Biochemist: The target is Omega-protein from Enterobacteriaceae: MRKIRCLFVLRDGAAGVFLAANTFPKSRETRAPLVEELLSLPRPSAGKNCVILADAPQQDPEGNKTMVRFSRKTKQQYVSSEKDGKATGWSAFYVDGKWVEGKK

The starting antibody Fv, numbered sequentially along each chain, is: VH: EVQLVESGAEVKKPGSSVKVSCKASGDTSNIVIISWVRQAPGQGLEWMGGILTVIDYTNYAQKFQGRVTITADESTSTAYMELSSLRSEDTAVYYCARESDDDVDDKNDDPDDDVWGQGTTVTVSS VL: QSALTQPASVSGSLGQSVTISCTGSSSDIGGQGSVSWYQQHPGKAPNLMIYDTIRASGVSNRFSGSKSGNTASLTISGLQAEDEADYYCSSFVSITTLVFGGGTKLTVL

Modelled complex:
């Protein structure tokens, strides 16, 4: 049993794919999932966005793990990476049916 | 605070091209969208095209497809819009607008990220 | 024509409220669409007033945005002379594609 994973579940909501506390809405804690977590966690019913995001790069060119992000202005999900809790500046977007990595 | 400064006004003959620049200053965002919007005298705002600079991904309005090219140079923080085969109907003020979506540590929905250039007047006359 | 439909003009008296409508498709406004509102005074660039339903920094609480179905609305209460301007709605329909309404001239009587 994965004790940490029992605390958060994948949701596909208005803010895109995210992890929410398993007691939602009593606890409204959320976080951005790692792309790798999309491969191992139970998916929401009809989780089309989870399938697309799970095919994203799991690491940036420097080997940092990637995570799911959400653009509120364009309503588009994308991926980015962090190193030591700080944004690396790397990102990738799903456009025209494929993942395209940004410059670094 | 981000500022966008556009290149100066231009007077052009029909059939020529114009290239308007849009230089961003103070921009530290990882994800930036530059939109080009024009406004003919007495008319509304008309979207021409946009670029997601980090992946160099562009879309153009159908009306301008084939005549407009939008590019960005990250090293100078400058975006460009080039419109070819100019006609008198292309006389307008050309705006660049910058939108960003920052990022892993920002839990705020802060719409102040939308910034517009001062506008570039392009006059097409013989 | 514009993908978003606005009335060409609206008017209201000082101190009253007006509402400007912006109607589009389910993909442009309904569902996941995010609608912004811009104010433009003559000779000036547009200024962001509302993003989705959130006022931009420094914008008076007299300005409010709402959305129902395929229609977004900008409501301006307590009309002041300085509110006389053109107002545009806009929406990103994809990551780099933006649409505008035709604009609404607000006259303050």
């Amino acid at each position: 049993m994965r004790k940490i994973r029992c605390l958060f579940v994948l949701r596909d909501g208005a803010a895109g794919v995210f992890l929410a506390a398993n007691t939602f809405p009593k606890s409204r804690e959320t976080r951005a999932p790692l792309v790798e977590e999309l491969l191992s966690l139970p998916r929401p019913s009809a989780g089309k966005n989870c399938v697309i995001l799970a095919d994203a790069p799991q690491q940036d060119p420097e080997g940092n793990k990637t995570m799911v992000r959400f653009s509120r202005k364009t309503k588009q999900q994308y991926v980015s990476s962090e190193k030591d809790g700080k944004a690396t500046g790397w990102s990738a977007f799903y456009v025209d049916g494929k993942w395209v990595e940004g410059k670094k | 605070e981000v500022q966008l400064v556009e290149s100066g006004a231009e007077v052009k003959k029909p059939g020529s091209s114009v290239k308007v620049s849009c230089k961003a200053s103070g921009d530290t965002s990882n994800i930036v969208i530059i939109s080009w919007v024009r406004q003919a005298p007495g008319q509304g705002l008309e979207w021409m095209g946009g670029i997601l600079t980090v992946i160099d991904y562009t879309n153009y309005a159908q009306k301008f497809q084939g005549r407009v090219t939008i590019t960005a140079d990250e090293s100078t923080s400058t975006a460009y819009m080039e419109l070819s085969s100019l006609r008198s109907e292309d006389t307008a003020v050309y705006y660049c607008a910058r939108e960003s979506d920052d990022d892993v540590d920002d839990k705020n929905d802060d719409p102040d990220d939308d910034v517009w250039g001062q506008g570039t007047t392009v006059t097409v006359s013989s | 024509q514009s993908a978003l439909t606005q009335p060409a003009s609206v008017s209201g008296s000082l101190g009253q409220s007006v509402t400007i409508s912006c109607t589009g498709s389910s993909s442009d406004i309904g569902g996941q669409g995010s609608v912004s509102w811009y104010q433009q005074h003559p000779g000036k660039a547009p200024n962001l007033m509302i993003y989705d339903t959130i006022r931009a920094s420094g914008v008076s609480n007299r300005f409010s945005g709402s959305k129902s179905g395929n229609t977004a609305s900008l409501t301006i209460s307590g009309l002041q002379a300085e509110d006389e301007a053109d107002y545009y709605c806009s929406s990103f329909v994809s990551i780099t594609t933006l649409v505008f309404g035709g604009g609404t001239k607000l006259t303050v009587l």

Structural biologist: Every structure and outcome we discuss is a model's prediction rather than a measurement.

Biochemist: If we swap in heavy V104D, does the binder hold onto the target any differently?

Structural biologist: Not really; predicted binding is about the same. In CDR-H3, heavy V104 hydrogen-bonds through its backbone to target R69, while aspartate finds no steady partner. Light Y51 also loses its contacts with target R72. These losses seem to cost little, and valine stays.

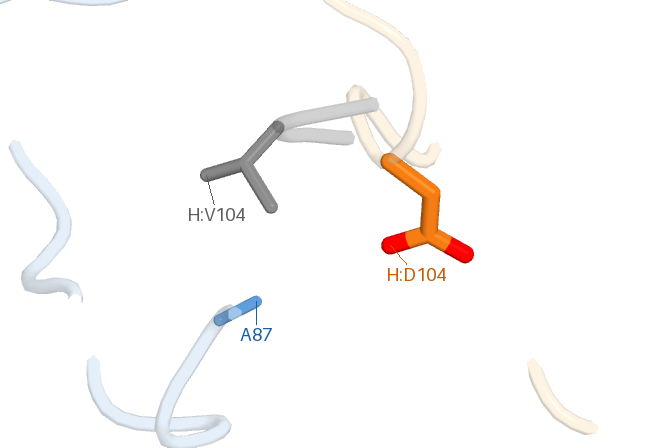
Heavy V104D near target A87, with the old binder laid onto the new pose, the old side chain gray, the new one orange and the target blue. Each close-up shows one of several predicted models, with close polar atoms joined by dashes; the text counts only contacts that most of the models share.

Biochemist: What would you expect heavy D105S to do to the strength of binding?

Structural biologist: Probably nothing, by the prediction. This CDR-H3 aspartate sits near the like charge of target E82. Serine removes that pairing but only grazes target R69, so relieving the repulsion appears insufficient.

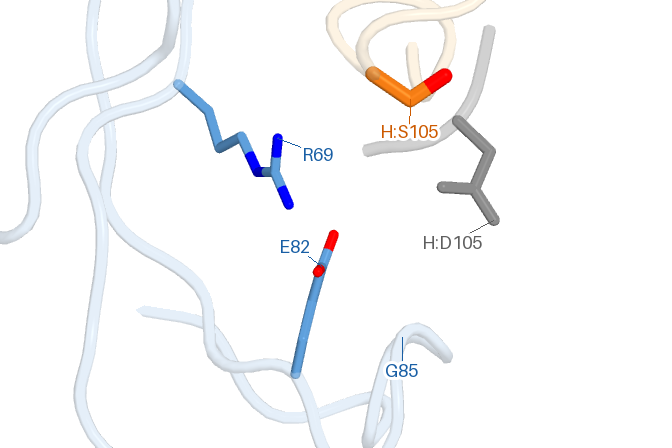
Heavy D105S with target R69, E82 and G85.

Biochemist: What does heavy S100I do to the strength of the complex?

Structural biologist: Nothing notable in the model. The CDR-H3 serine brushes target K73, and isoleucine has no stable contact. Light S27 and D28 gain backbone hydrogen bonds to target K75. Target R72 gains a salt bridge with light D52 but loses heavy D101 and light Y51, so the exchanges may cancel.

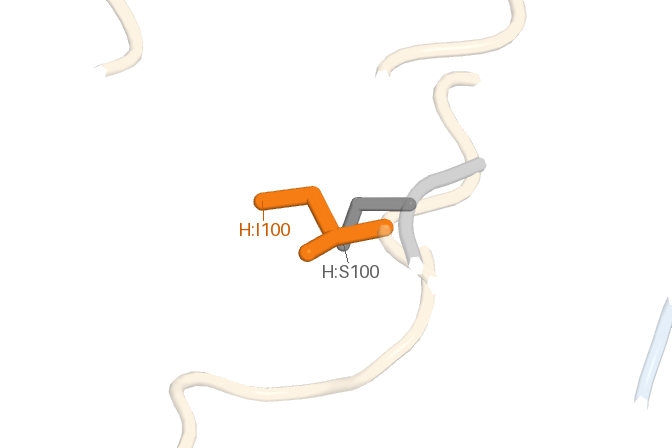
Heavy S100I, with no target residue near enough to draw.

Biochemist: I'm thinking about heavy Y57K. Is it worth it?

Structural biologist: Probably not; binding is predicted to fall sharply. In CDR-H2, the tyrosine rests against target V95 and D96 and hydrogen-bonds to the latter. Lysine might seem a natural partner for that aspartate, but the mutant has no reliable pose. I can only infer that the ring's packing and the hydrogen bond are hard to replace.

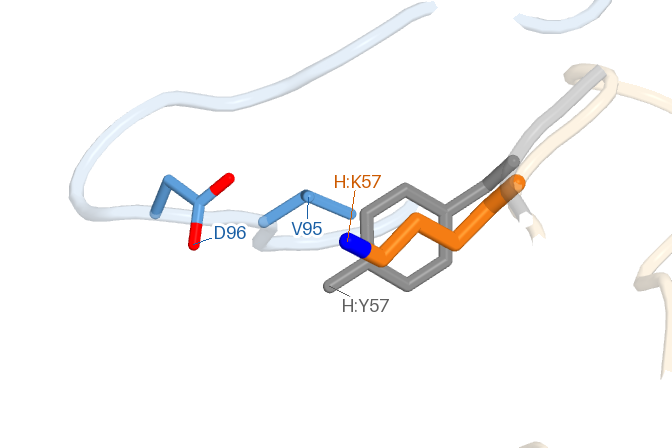
Heavy Y57K with target V95 and D96.

Biochemist: Weaker or stronger: the binder with heavy S100D?

Structural biologist: Neither, as modelled. Like serine, aspartate only skims target K73, forming no salt bridge despite the opposite charge. Heavy D101 and light Y51 lose contacts with target R72 without evident cost.

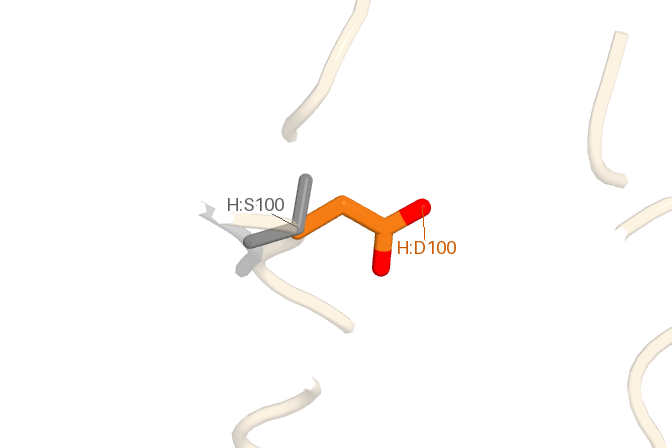
Heavy S100D, with no target residue within drawing range.

Biochemist: Can the heavy V104E mutant out-bind the working design?

Structural biologist: No, it is predicted to tie. Glutamate reaches farther than aspartate, yet also loses the bond to target R69 and finds no steady replacement. The light chain gains contacts with target K75 and A14, while both chains lose some with target R72. The starting sequence remains the working design.

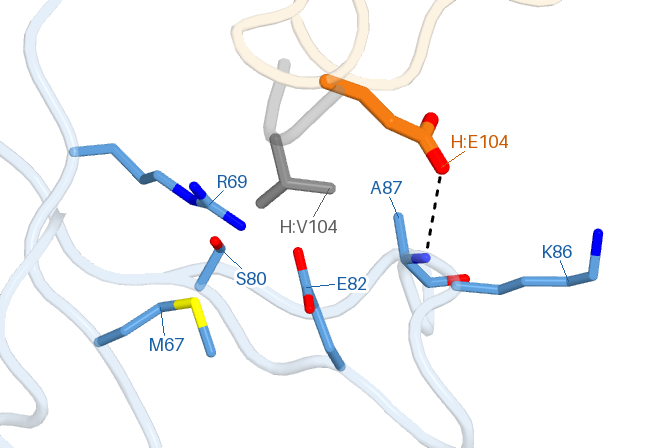
Heavy V104E with target M67, R69, S80, E82, K86 and A87.

Biochemist: If we swap in light S94G, does the binder hold on any differently?

Structural biologist: Yes, it is predicted to hold on better. The CDR-L3 serine has no steady contact, and glycine merely brushes target T74. Elsewhere, light Q32 meets target A14, light D52 forms a salt bridge with target R72, and light S91 hydrogen-bonds to target K75, though heavy D101 loses its bond to target R72. Glycine's flexibility may let the neighbouring loops settle differently. This mutant becomes the working design.

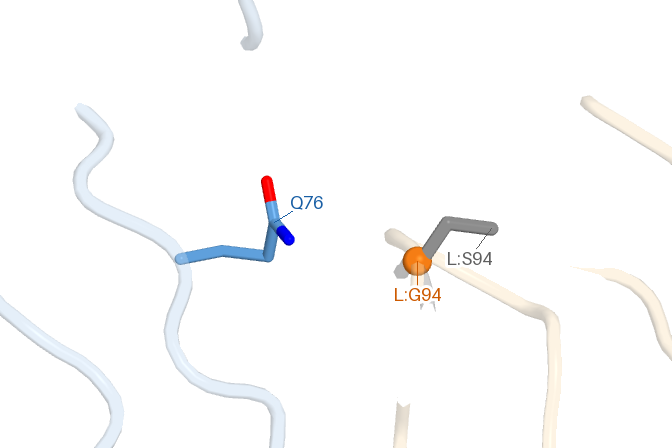
Light S94G with target Q76.

Biochemist: What would you expect from heavy N30Y?

Structural biologist: Probably no difference in predicted binding. Both asparagine and tyrosine at this CDR-H1 position lie against target G89. The larger ring picks up no additional partner, and asparagine stays.

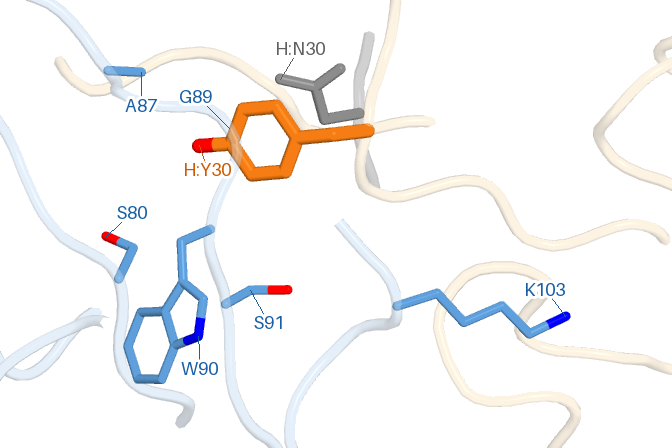
Heavy N30Y with target S80, A87, G89, W90, S91 and K103.

Biochemist: What does heavy D109Y do to the strength of the complex?

Structural biologist: It strengthens it greatly in the prediction. The CDR-H3 aspartate has no stable contact, whereas tyrosine lies against K73 in a target loop. An aromatic ring can suit both lysine's hydrocarbon stem and its charge. Heavy D102 also gains packing and a backbone hydrogen bond with target R72, and heavy E74 meets target K104, while heavy D101 stops packing against target S71. The tyrosine may help seat this very acidic loop, and it is carried forward.

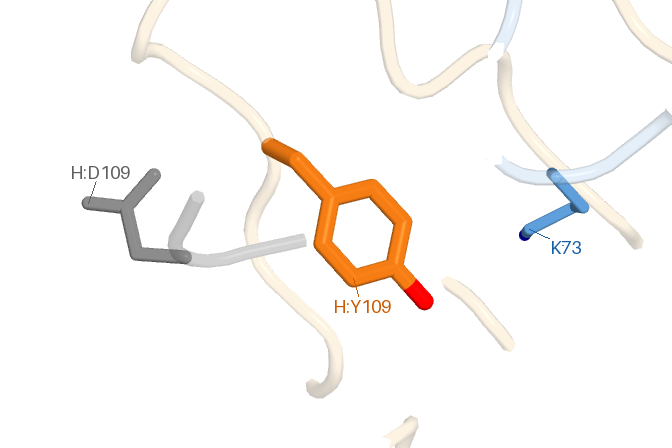
Heavy D109Y with target K73, the old binder laid onto the new pose.

Biochemist: Is light Y51L worth making?

Structural biologist: Probably not; predicted binding falls. This framework position touches target K73 with either side chain, but heavy N30, E74 and D102 lose their packing against target G89, K104 and R72, respectively. The broader tyrosine may help hold the whole Fv in position, so it stays.

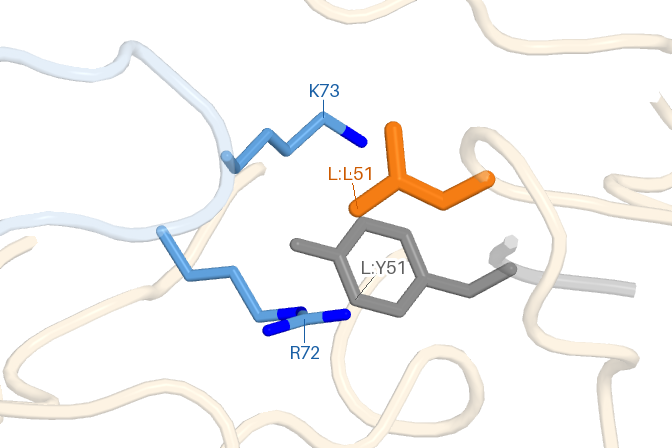
Light Y51L with target R72 and K73.

Biochemist: Weaker or stronger with heavy S100T?

Structural biologist: Neither, according to the model. Heavy S100 now hydrogen-bonds to target K73 through its backbone, and threonine does the same, although heavy E74 slips off target K104. Isoleucine and aspartate also tie, suggesting that this side chain matters little. Serine remains.

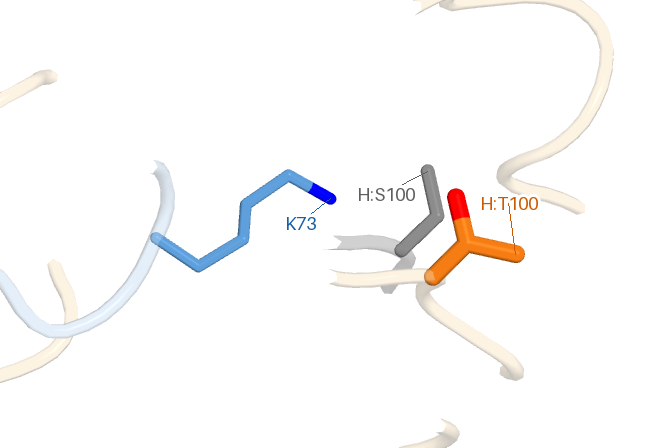
Heavy S100T with target K73.

Biochemist: Can heavy D105W out-bind the working design?

Structural biologist: Yes, it is predicted to. Aspartate only grazes target A32, V68 and R69, while tryptophan spreads across target F18, T30, R31, A32 and R69. Heavy E74 loses its contact with target K104. The large indole suits a patch offering a phenyl ring, methyl groups and arginine stems. Since serine here ties in the starting design, added packing is a likelier explanation than charge removal alone. The change joins the working design.

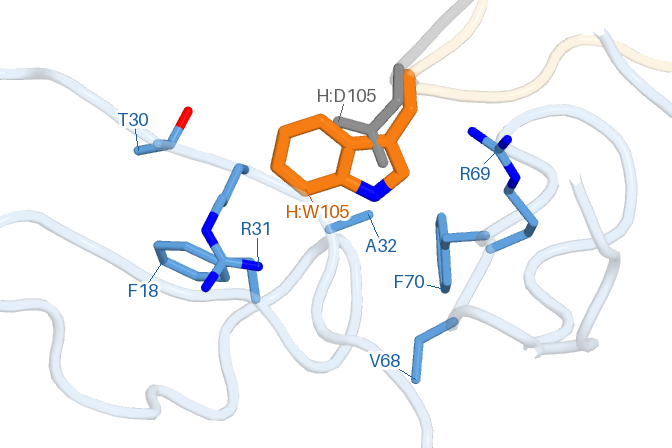
Heavy D105W with target F18, T30, R31, A32, V68, R69 and F70.

Biochemist: Does swapping in light F92T alter the hold on the target?

Structural biologist: Yes, the modelled hold weakens. In CDR-L3, phenylalanine covers target K73 and T74; threonine keeps only the backbone hydrogen bond to target K75. Heavy E99 and S100 also lose their bonds to target K73, and heavy D101 its packing against target Y78. New contacts from heavy D103 to target Y78 and light Q32 to target F70 apparently cannot compensate. The ring may help organize the site around that lysine.

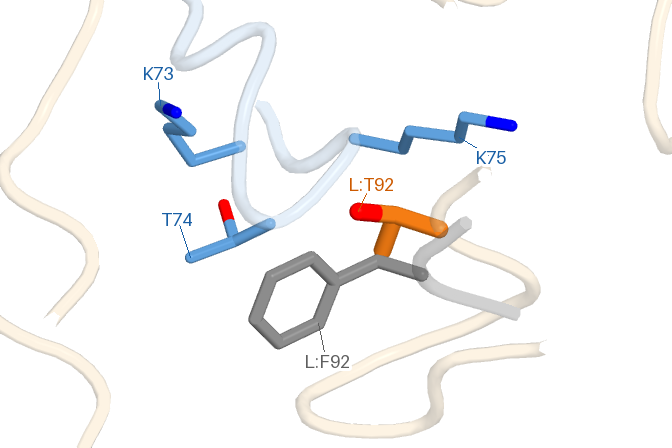
Light F92T with target K73, T74 and K75.

Biochemist: What would you expect heavy I55F to do to binding?

Structural biologist: I'd expect it to weaken binding greatly. The CDR-H2 isoleucine fits against the target's strand residues F93, V95 and V100. Phenylalanine trades target V95 for G102, while heavy V54 loses target G102 and heavy Y57 loses both packing and a hydrogen bond with target D96. Heavy D103 does gain a bond to target Y78. The ring is still hydrophobic, but its shape probably displaces its neighbours.

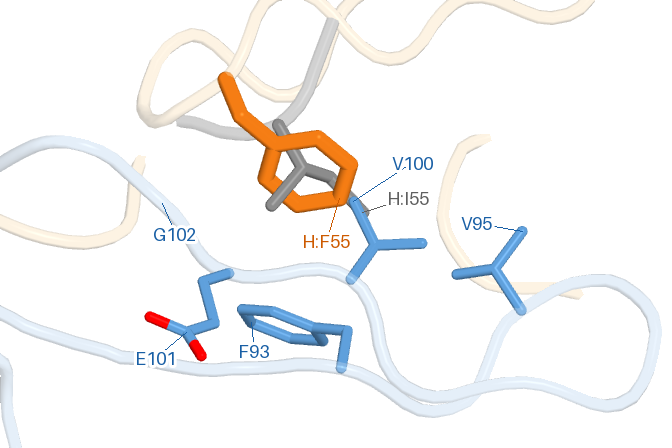
Heavy I55F with target F93, V95, V100, E101 and G102.

Biochemist: What does light Q32F do to the strength of the complex?

Structural biologist: Nothing notable is predicted. The CDR-L1 glutamine touches target A14, and phenylalanine adds target A15, F70 and R72. The contacts don't explain why that wider coverage brings no gain. Glutamine stays.

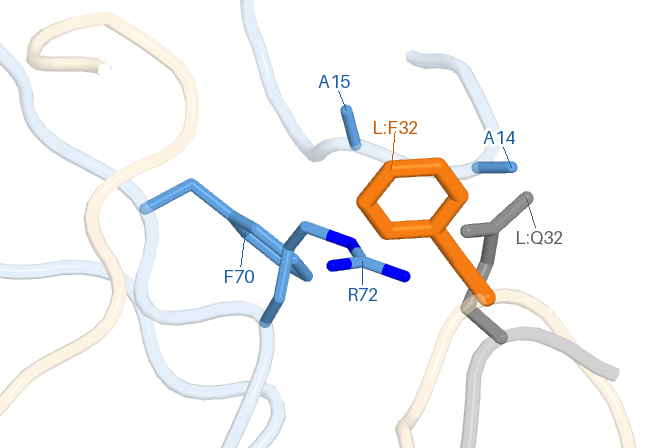
Light Q32F with target A14, A15, F70 and R72.

Biochemist: What about light G94S, restoring the serine? Worth it?

Structural biologist: Not for binding; no difference is expected. Both residues just skim target T74, though light I95 loses its contact with target V95. Glycine's earlier advantage therefore seems to depend on context, perhaps fading once CDR-H3 is better anchored. The working design keeps glycine.

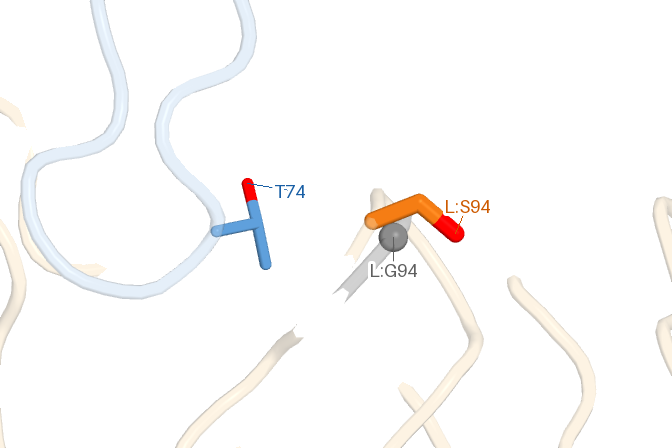
Light G94S with target T74.

Biochemist: Weaker or stronger: the binder with heavy Y109K?

Structural biologist: Weaker, as computed. Lysine gives up the tyrosine's packing against target K73 and finds no steady partner. Aspartate also fares worse than tyrosine here, so the missing ring is a better explanation than charge repulsion alone.

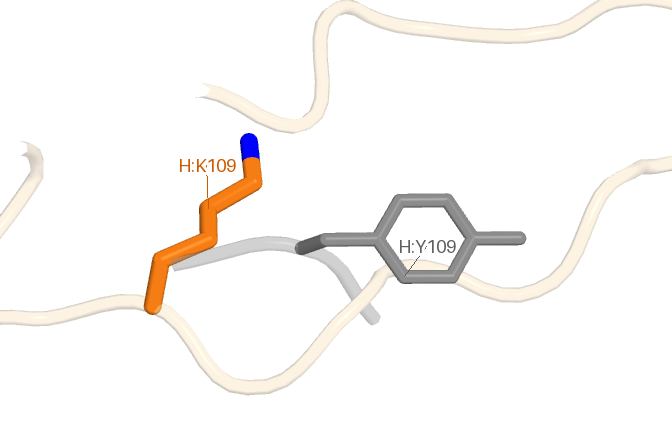
Heavy Y109K, with the old binder laid onto the new pose and no target residue close enough to draw.

Biochemist: Can heavy L52I out-bind the working design?

Structural biologist: No, it falls short in the prediction. Both isomers sit against target F93 from CDR-H2, so the contacts don't explain the loss. Branching nearer the backbone may fit less well, and leucine stays.

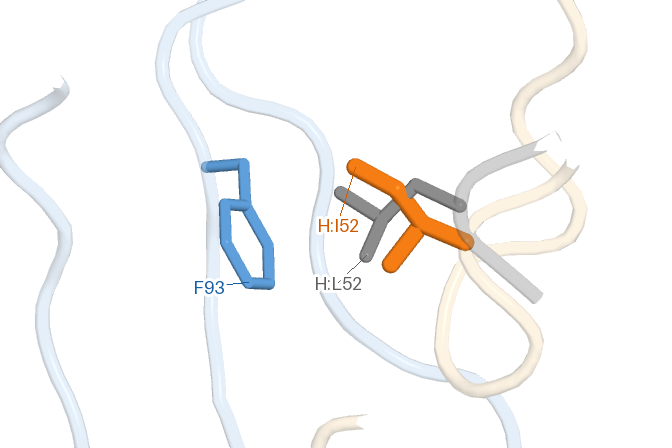
Heavy L52I with target F93.

Biochemist: Which design ranks best overall?

Structural biologist: The one carrying light S94G, heavy D109Y and heavy D105W. It is predicted to bind far better than the start, with a confidently modelled interface. Its sequence is: VH: EVQLVESGAEVKKPGSSVKVSCKASGDTSNIVIISWVRQAPGQGLEWMGGILTVIDYTNYAQKFQGRVTITADESTSTAYMELSSLRSEDTAVYYCARESDDDVWDKNYDPDDDVWGQGTTVTVSS VL: QSALTQPASVSGSLGQSVTISCTGSSSDIGGQGSVSWYQQHPGKAPNLMIYDTIRASGVSNRFSGSKSGNTASLTISGLQAEDEADYYCSSFVGITTLVFGGGTKLTVL

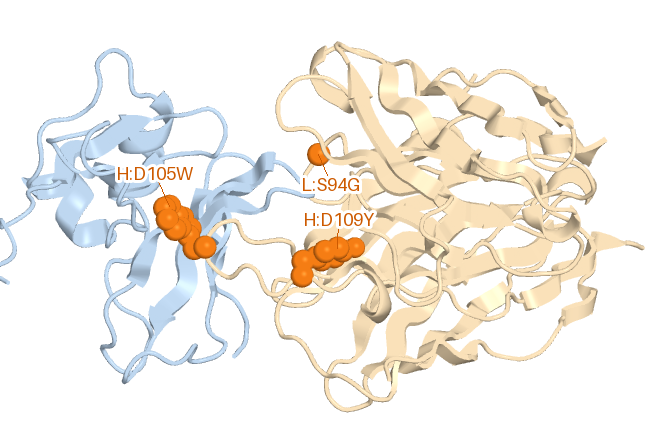
The whole final complex, with the target pale blue, the binder pale orange and the side chains that differ from the start as orange spheres.

Biochemist: So what does this target want from a binder?

Structural biologist: The predictions favor closely fitted hydrophobic side chains on the target's F93, V95 and V100 patch: leucine at heavy 52 and isoleucine at heavy 55, with tyrosine at heavy 57 reaching target D96. Around target K73 they favor aromatic rings at heavy 109, light 51 and light 92, alongside salt bridges from heavy E99 and D114. Tryptophan at heavy 105 suits the patch around target F18 and R69. Heavy D102 and D103 pair with target R72 and R69, though no mutant isolates any of these salt bridges.

The predictions argue against lysine at heavy 57 or 109, a bulky ring at heavy 55, isoleucine at heavy 52, and smaller, nonaromatic residues at light 51 or 92. Heavy 30, 100 and 104 and light 32 tolerate the changes tried without benefit, and glycine at light 94 helps only in the earlier context. Although the site is rich in lysine and arginine, the predictions favor well-placed rings over additional acids.